# A nanobody against a Pacearchaeota nuclease-domain protein

The starting design was a 117-residue nanobody (VHH) set against several helices and a strand of its target, a Phage-Barnase-EndoU-ColicinE5/D-RelE like nuclease 2 domain-containing protein from Candidatus Pacearchaeota. All structures and binding outcomes described here were computed, and none was measured in an experiment.

Target sequence, possibly one domain of the protein: MVRGDIVFEVDDRNGKKIRLTKKQWRHITKYHRYMANYLEEIKETLIDPIRITDSLYDEKVRYHFTYLKHISHSKKYLLVAVRYLNGEGFVVTAYLEKNIK

Starting nanobody: QWQLVESGGGLVQAGGSLRLSCTASGFIFDIALRGWYRQTAGNEREWVAFILDDDDTDYADSVKGRFTISRDNAKNTVYLQMNSLKPEDTAVYYCAALSASTGRMSWGQGTPVTVSS

Co-folded model of the target and the binder:
């Protein structure tokens, strides 16, 4: 993985590296345009989520959640989906949700 | 550690233009993204534009076609050229830089922009 390909990397609560690549950031902002307001919150959700749930469709994917109490959007849970491979994680997508599923 | 300093704000009539500058001081070799945000009193900070370290850019829908983000690597500076300004563009404008290695966002002090009708 070359450094020029990422927007950030952080350690999750278990010490695993999670990366947000430029490609996935552009995908997130293309399909969830308002997420450009929440880049730092995406990072903070990976470091200190209030809940992590498993994907029903891909056992390597986990959904990380936080609650954004003070935002004006009607959906206040930030969901960040991470796919884990070879001891590392990569952000797949992020968006706001009304409920934790 | 680096600091961000904005300049170029002021009072301008609707339809006018301003160019904001944001200079980063210190050693900066892990900044993956720089951007501009704006805020009015009592409201959350709103994204305006970003530029990645490979010069890929994007804009909020409300400013697209009117604002242009750019950078001068030799001066360690990003710019926001704001054209066709509207009263709803009135805000304090903040530049931001994100560290690739920590994911930490750093913010400037803000520069006020007032667009009068």

Numbering runs sequentially along each chain and follows no antibody scheme.

The nanobody's Leu33, Phe50, Leu98 and Met105 covered a largely hydrophobic surface that included target Val7, Phe8, Trp25 and Leu39. Aspartates in and just after CDR2 formed salt bridges with target Lys22, Arg26 and Arg33, while CDR3 made backbone hydrogen bonds to target Glu9 and Glu40. The framework also took part, with Trp47 against target Ala36 and Asn37, and Glu44 against target Ile71 and Ser72.

## Phe29→Ser

Serine replaced Phe29, a CDR1 residue with no lasting contact with the target. Predicted affinity fell far below that of the starting design. The variant could not be placed on the target with confidence. A phenylalanine here often tucks into the body of an antibody domain, so its removal may have unsettled CDR1.

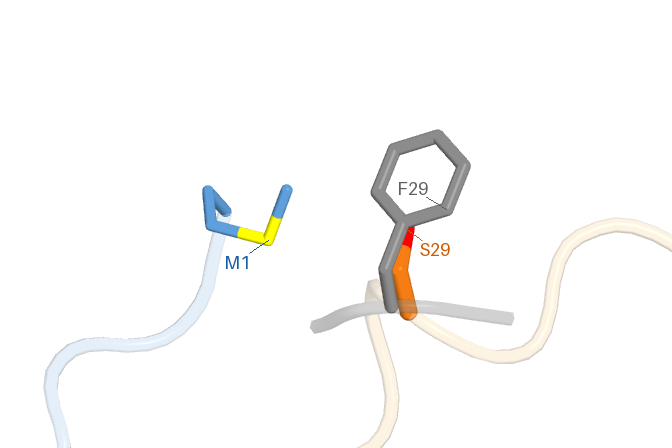
Phe29→Ser near target Met1, with the old side chain in gray, the new one in orange and the target in blue. Here and below, any dashes link polar atoms that lie close in one sampled model; the text counts only contacts that most of the models share.

## Ser101→Asn

In CDR3, Ser101 only grazed target Glu9. Its mutation to asparagine was predicted to be strongly deleterious, and no reliable binding mode emerged. The larger amide may have fitted poorly beside binder Ala100, whose backbone paired with the target strand, although the faint original contact explains little.

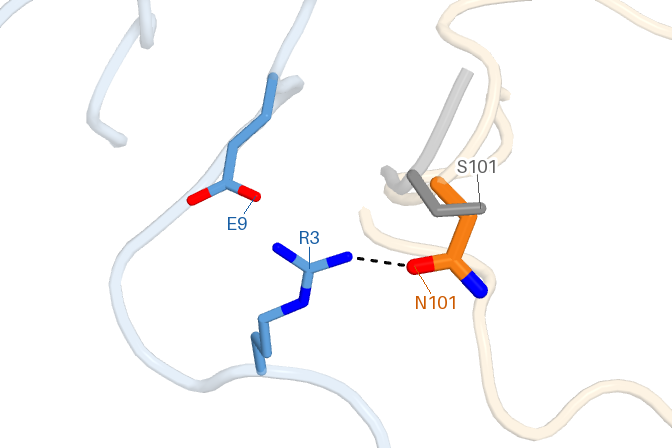
Ser101→Asn, shown with target Arg3 and Glu9.

## Asp30→Ser

Asp30 of CDR1, which made no persistent contact with the target, was changed to serine. Predicted affinity rose, and this variant became the running best. Ser30 formed no stable contact either, so the contacts do not explain the gain. An indirect effect on the shape of the loop is possible.

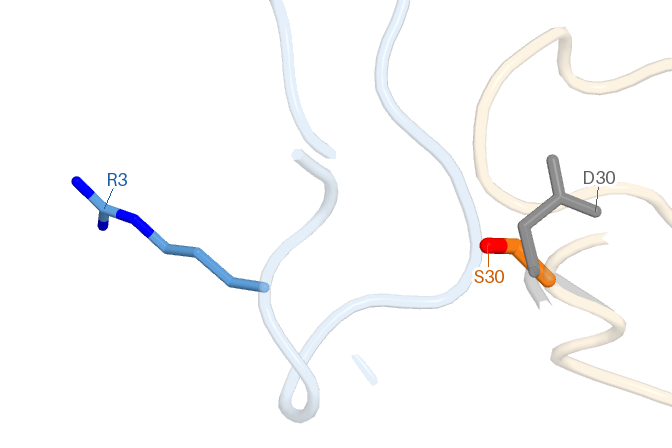
Asp30→Ser, shown with target Arg3.

## Phe29→Ser alongside Ser30

With Ser30 carried forward, binder Phe29 still lay outside the interface and was again replaced by serine. Predicted affinity fell steeply relative to the running best. Ser29 did not engage the target. The loss in both backgrounds suggests that the ring served the nanobody's own structure.

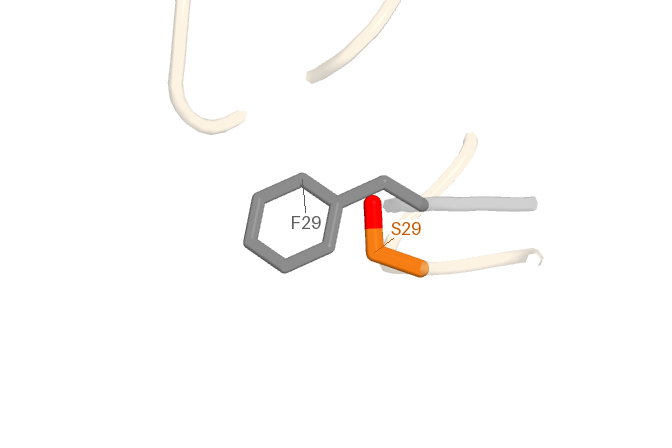
Phe29→Ser, with no target residue near enough to be drawn.

## Thr102→Val

Thr102 in CDR3 lightly brushed target Glu9, Val10 and Lys43. Valine, which has a similar shape but a methyl in place of the hydroxyl, was predicted to be highly deleterious. The modelled complex became uncertain. Since the size hardly changed, the hydroxyl probably mattered, perhaps by supporting the loop or by suiting its charged surroundings.

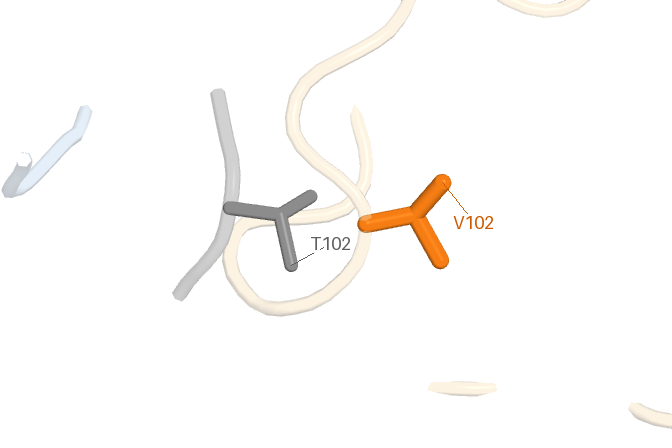
Thr102→Val, with no target residue within drawing range.

## Phe50→Asn

Asparagine was substituted for Phe50, whose ring extended from CDR2 to rest on target Trp25, Arg26 and Thr29. Predicted affinity dropped sharply, and the nanobody no longer had a well-defined placement. A short polar amide probably could not cover the stretch of helix that the broad ring had buried.

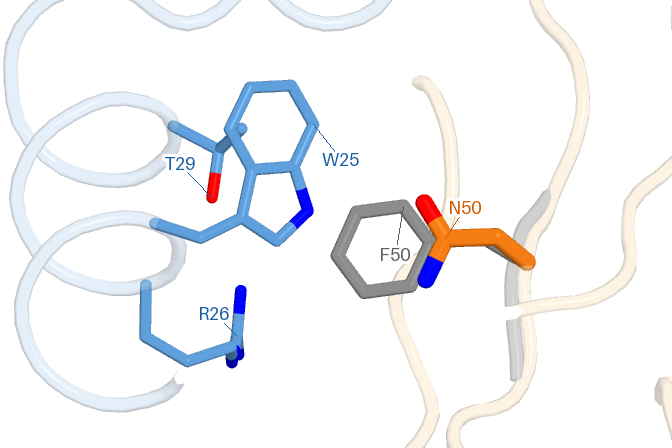
Phe50→Asn laid onto the earlier design's pose, with target Trp25, Arg26 and Thr29.

## Phe50→Met

The same ring, lying against target Trp25, Arg26 and Thr29, was next exchanged for methionine. This mutation was predicted to be strongly deleterious and gave no dependable model of the complex. Hydrophobic character alone was apparently insufficient, which suggests that the site favored a flat, rigid side chain.

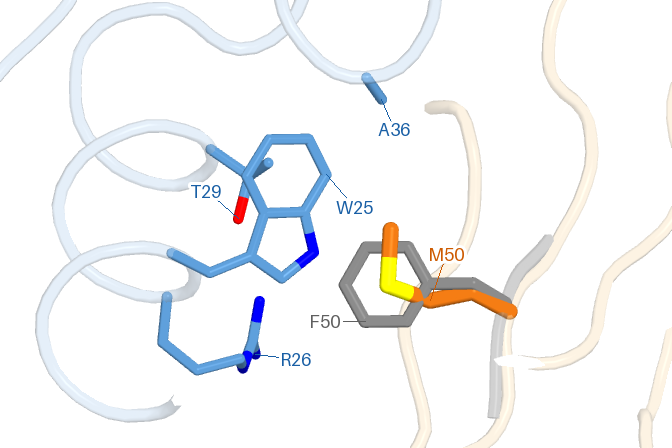
Phe50→Met laid onto the earlier design's pose, with target Trp25, Arg26, Thr29 and Ala36.

## Met105→Arg

Met105 of CDR3 lay against target Leu39 and Glu40 and made a backbone hydrogen bond to the latter. With arginine in its place, predicted affinity fell a long way. No convincing arrangement of the complex remained. Although arginine could in principle pair with Glu40, it probably brought charge to a spot where Leu39 needed nonpolar cover.

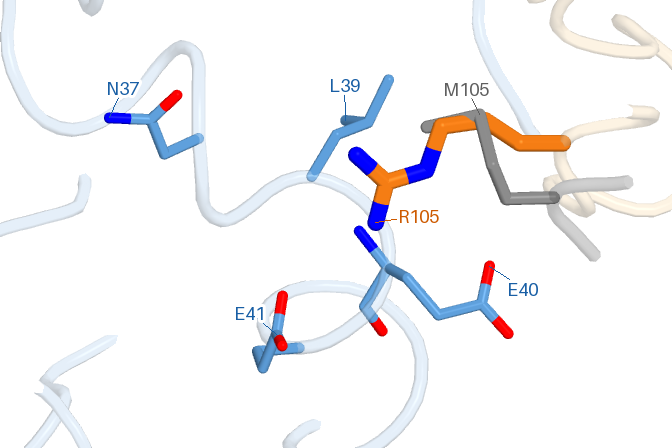
Met105→Arg among target Asn37, Leu39, Glu40 and Glu41.

## Ala100→Leu

Leucine replaced Ala100, a CDR3 residue that touched target Val2 and shared a main-chain hydrogen bond with target Glu9. The result was a large fall in predicted affinity, with the binding geometry left unresolved. Two backbones must approach closely to pair, and the branched side chain may have held them apart.

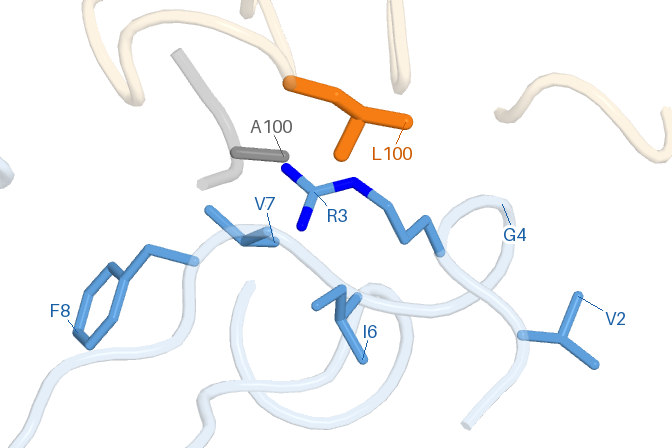
Ala100→Leu with target Val2, Arg3, Gly4, Ile6, Val7 and Phe8.

## Ala100→Tyr

Another variant put tyrosine at binder position 100, where alanine met target Val2 and the backbone of Glu9. It was predicted to be severely deleterious, and its position on the target was uncertain. That an aliphatic and an aromatic replacement fared alike points to limited room beside the strand.

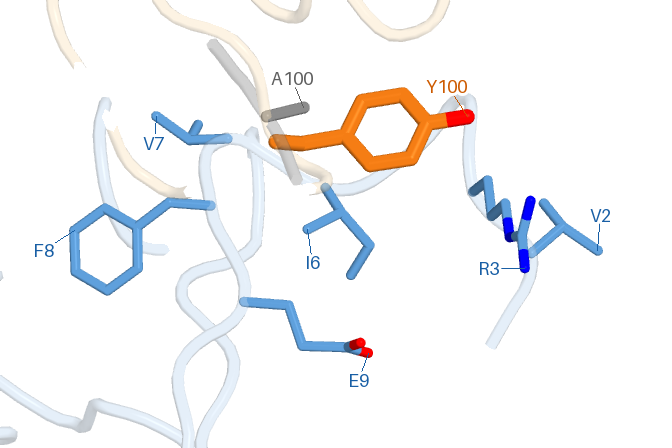
Ala100→Tyr with target Val2, Arg3 and Ile6 through Glu9.

## Thr102→Gly

Glycine removed the side chain of binder Thr102, which had made only glancing contact with target Glu9, Val10 and Lys43. Predicted affinity fell, though less drastically than with valine.

Gly102 kept no consistent contact, and the nanobody shifted. Binder Arg104 gained packing and a salt bridge with target Glu44. However, binder Leu33 lost its contact with target Trp25, binder Phe50 left target Arg26, and the nanobody's own Glu44 lost its hydrogen bond to the backbone of target Ser72. A more flexible CDR3 may have allowed the shift, and the new ion pair apparently did not repay the losses.

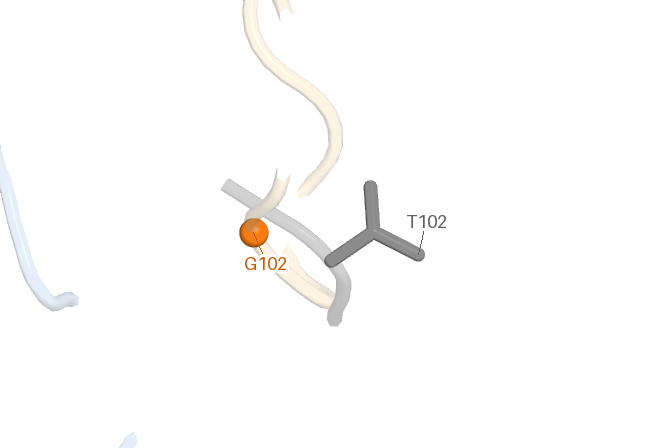
Thr102→Gly with the old binder laid onto the new pose and no target residue close enough to be drawn.

## Asp58→Phe

Asp58 in CDR2 leaned on target Arg26 and formed salt bridges with both Arg26 and Arg33. Mutation to phenylalanine lowered predicted affinity greatly and left no trustworthy docking arrangement. An aromatic ring can stack on arginine, but here it seemed a poor substitute for a carboxylate shared between positive charges.

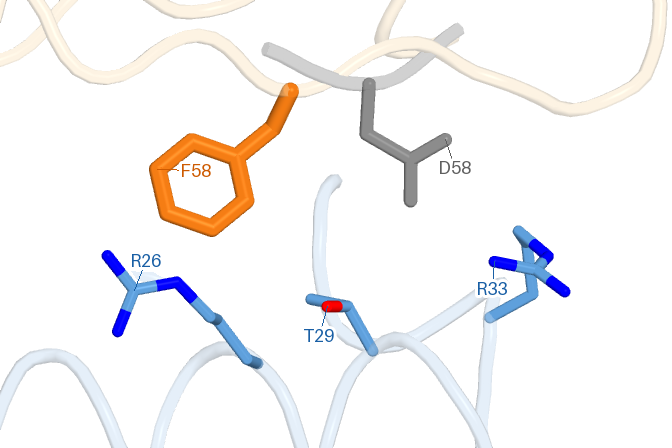
Asp58→Phe beside target Arg26, Thr29 and Arg33.

## Arg104→Asn

Asparagine replaced Arg104, a CDR3 residue that only skimmed target Glu40 and Lys43. The mutation was predicted to be beneficial and joined Ser30 in the running best. Asn104 formed a hydrogen bond to target Lys43. The likely advantage was that a neutral amide could accept this bond, whereas arginine had placed a like charge near the lysine.

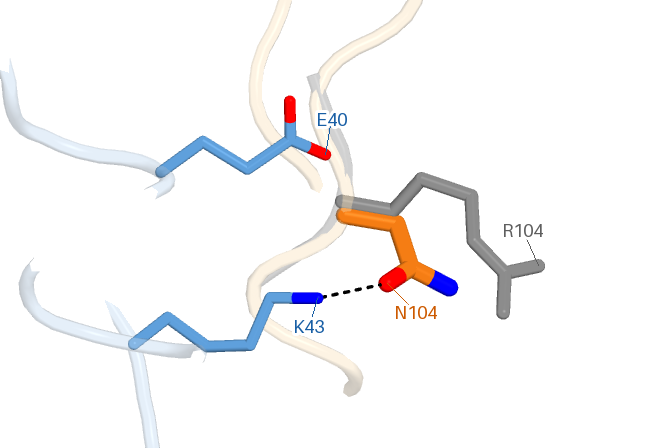
Arg104→Asn beside target Glu40 and Lys43.

## Met105→Asp

In the new running best, binder Met105 still covered target Leu39 and Glu40 and kept its backbone hydrogen bond to Glu40. When it became aspartate, predicted affinity fell heavily, and the complex could not be modelled reliably. A short carboxylate would cover the leucine poorly and could repel the glutamate. With both charges disfavored, lost nonpolar packing was the simplest shared explanation.

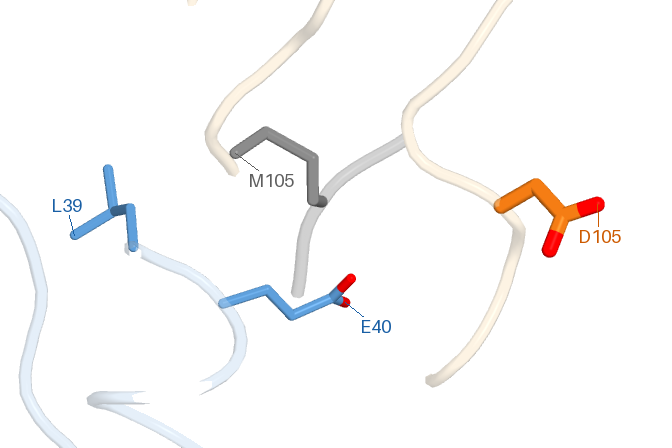
Met105→Asp laid onto the earlier design's pose, with target Leu39 and Glu40.

## Leu33→Pro

Leu33 of CDR1 spanned target Trp25 and Leu39. Proline at this position was predicted to be strongly deleterious, with no clear binding mode. It has a shorter reach, lacks a backbone NH and restricts the main chain, so it may have disturbed both the hydrophobic contact and the local fold.

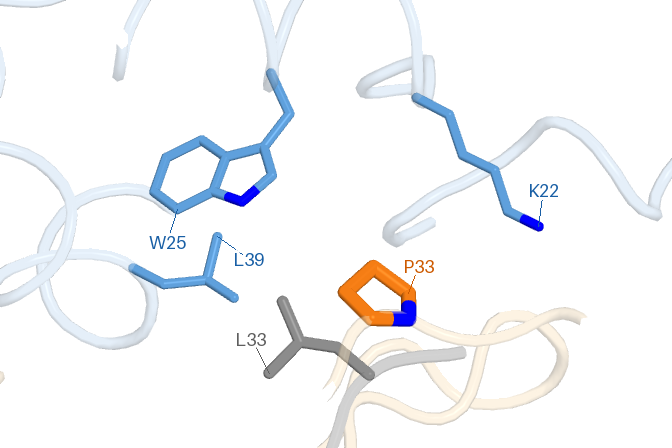
Leu33→Pro with target Lys22, Trp25 and Leu39.

## Phe50→Met alongside Ser30 and Asn104

Methionine was tried again at binder position 50, where the ring now contacted target Trp25 and Arg26. Predicted affinity fell far below that of the running best, and the placement was once more unreliable. The hydrogen bond gained in CDR3 evidently did not make the aromatic contact dispensable.

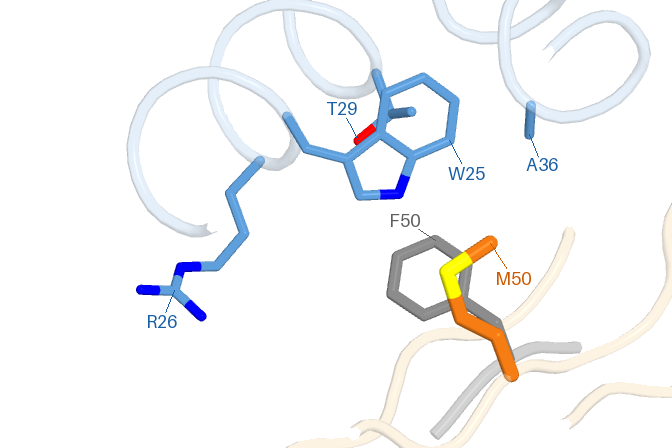
Phe50→Met with target Trp25, Arg26, Thr29 and Ala36.

## Ala32→Ser

Ala32 in CDR1 sat against target Val7. Its replacement by serine raised predicted affinity, and the mutation was kept. Ser32 preserved the packing and added a hydrogen bond to the backbone of Val7, while elsewhere binder Glu44 gained one to target Tyr38. The small hydroxyl probably satisfied an exposed backbone group on the strand without crowding it.

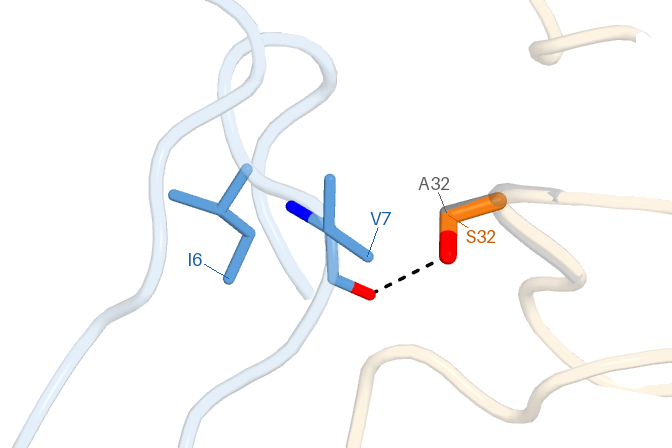
Ala32→Ser beside target Ile6 and Val7.

## The final design

The best design overall combined Asp30→Ser, Ala32→Ser and Arg104→Asn. Its predicted affinity was far above that of the start, and its interface was modelled with confidence.

Final nanobody: QWQLVESGGGLVQAGGSLRLSCTASGFIFSISLRGWYRQTAGNEREWVAFILDDDDTDYADSVKGRFTISRDNAKNTVYLQMNSLKPEDTAVYYCAALSASTGNMSWGQGTPVTVSS

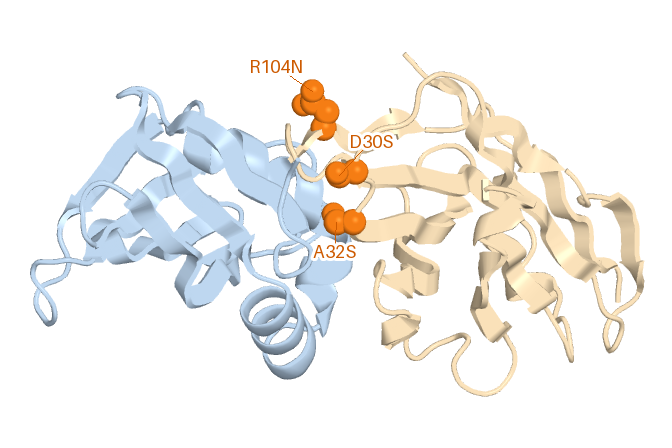
The whole final complex, with the target in pale blue, the binder in pale orange and the side chains that differ from the start as orange spheres.

## What this target wants from a binder

The predictions favor a nonpolar center over target Trp25 and Leu39, with an aromatic ring at binder position 50, leucine at 33 and an uncharged, hydrophobic side chain such as methionine at 105. Beside it they favor an acid at 58, facing target Arg26 and Arg33. Binder Glu44, Trp47, Leu52, Leu98 and the aspartates at 53, 56 and 61 extend the modelled interface, although no variant tested them.

At the edges, the predictions favor compact side chains on the binder: serine at 32 to bond with the backbone of target Val7, alanine at 100 where the main chain pairs with target Glu9, and asparagine at 104 opposite target Lys43. They also favor binder Phe29, Ser30, Ser101 and Thr102, so having little contact with the target does not make a position free to vary.

The changes to avoid, by these predictions, are bulk at 100, either charge at 105, proline at 33, loss of the ring at 29 or 50, and a hydrophobic ring in place of the acid at 58.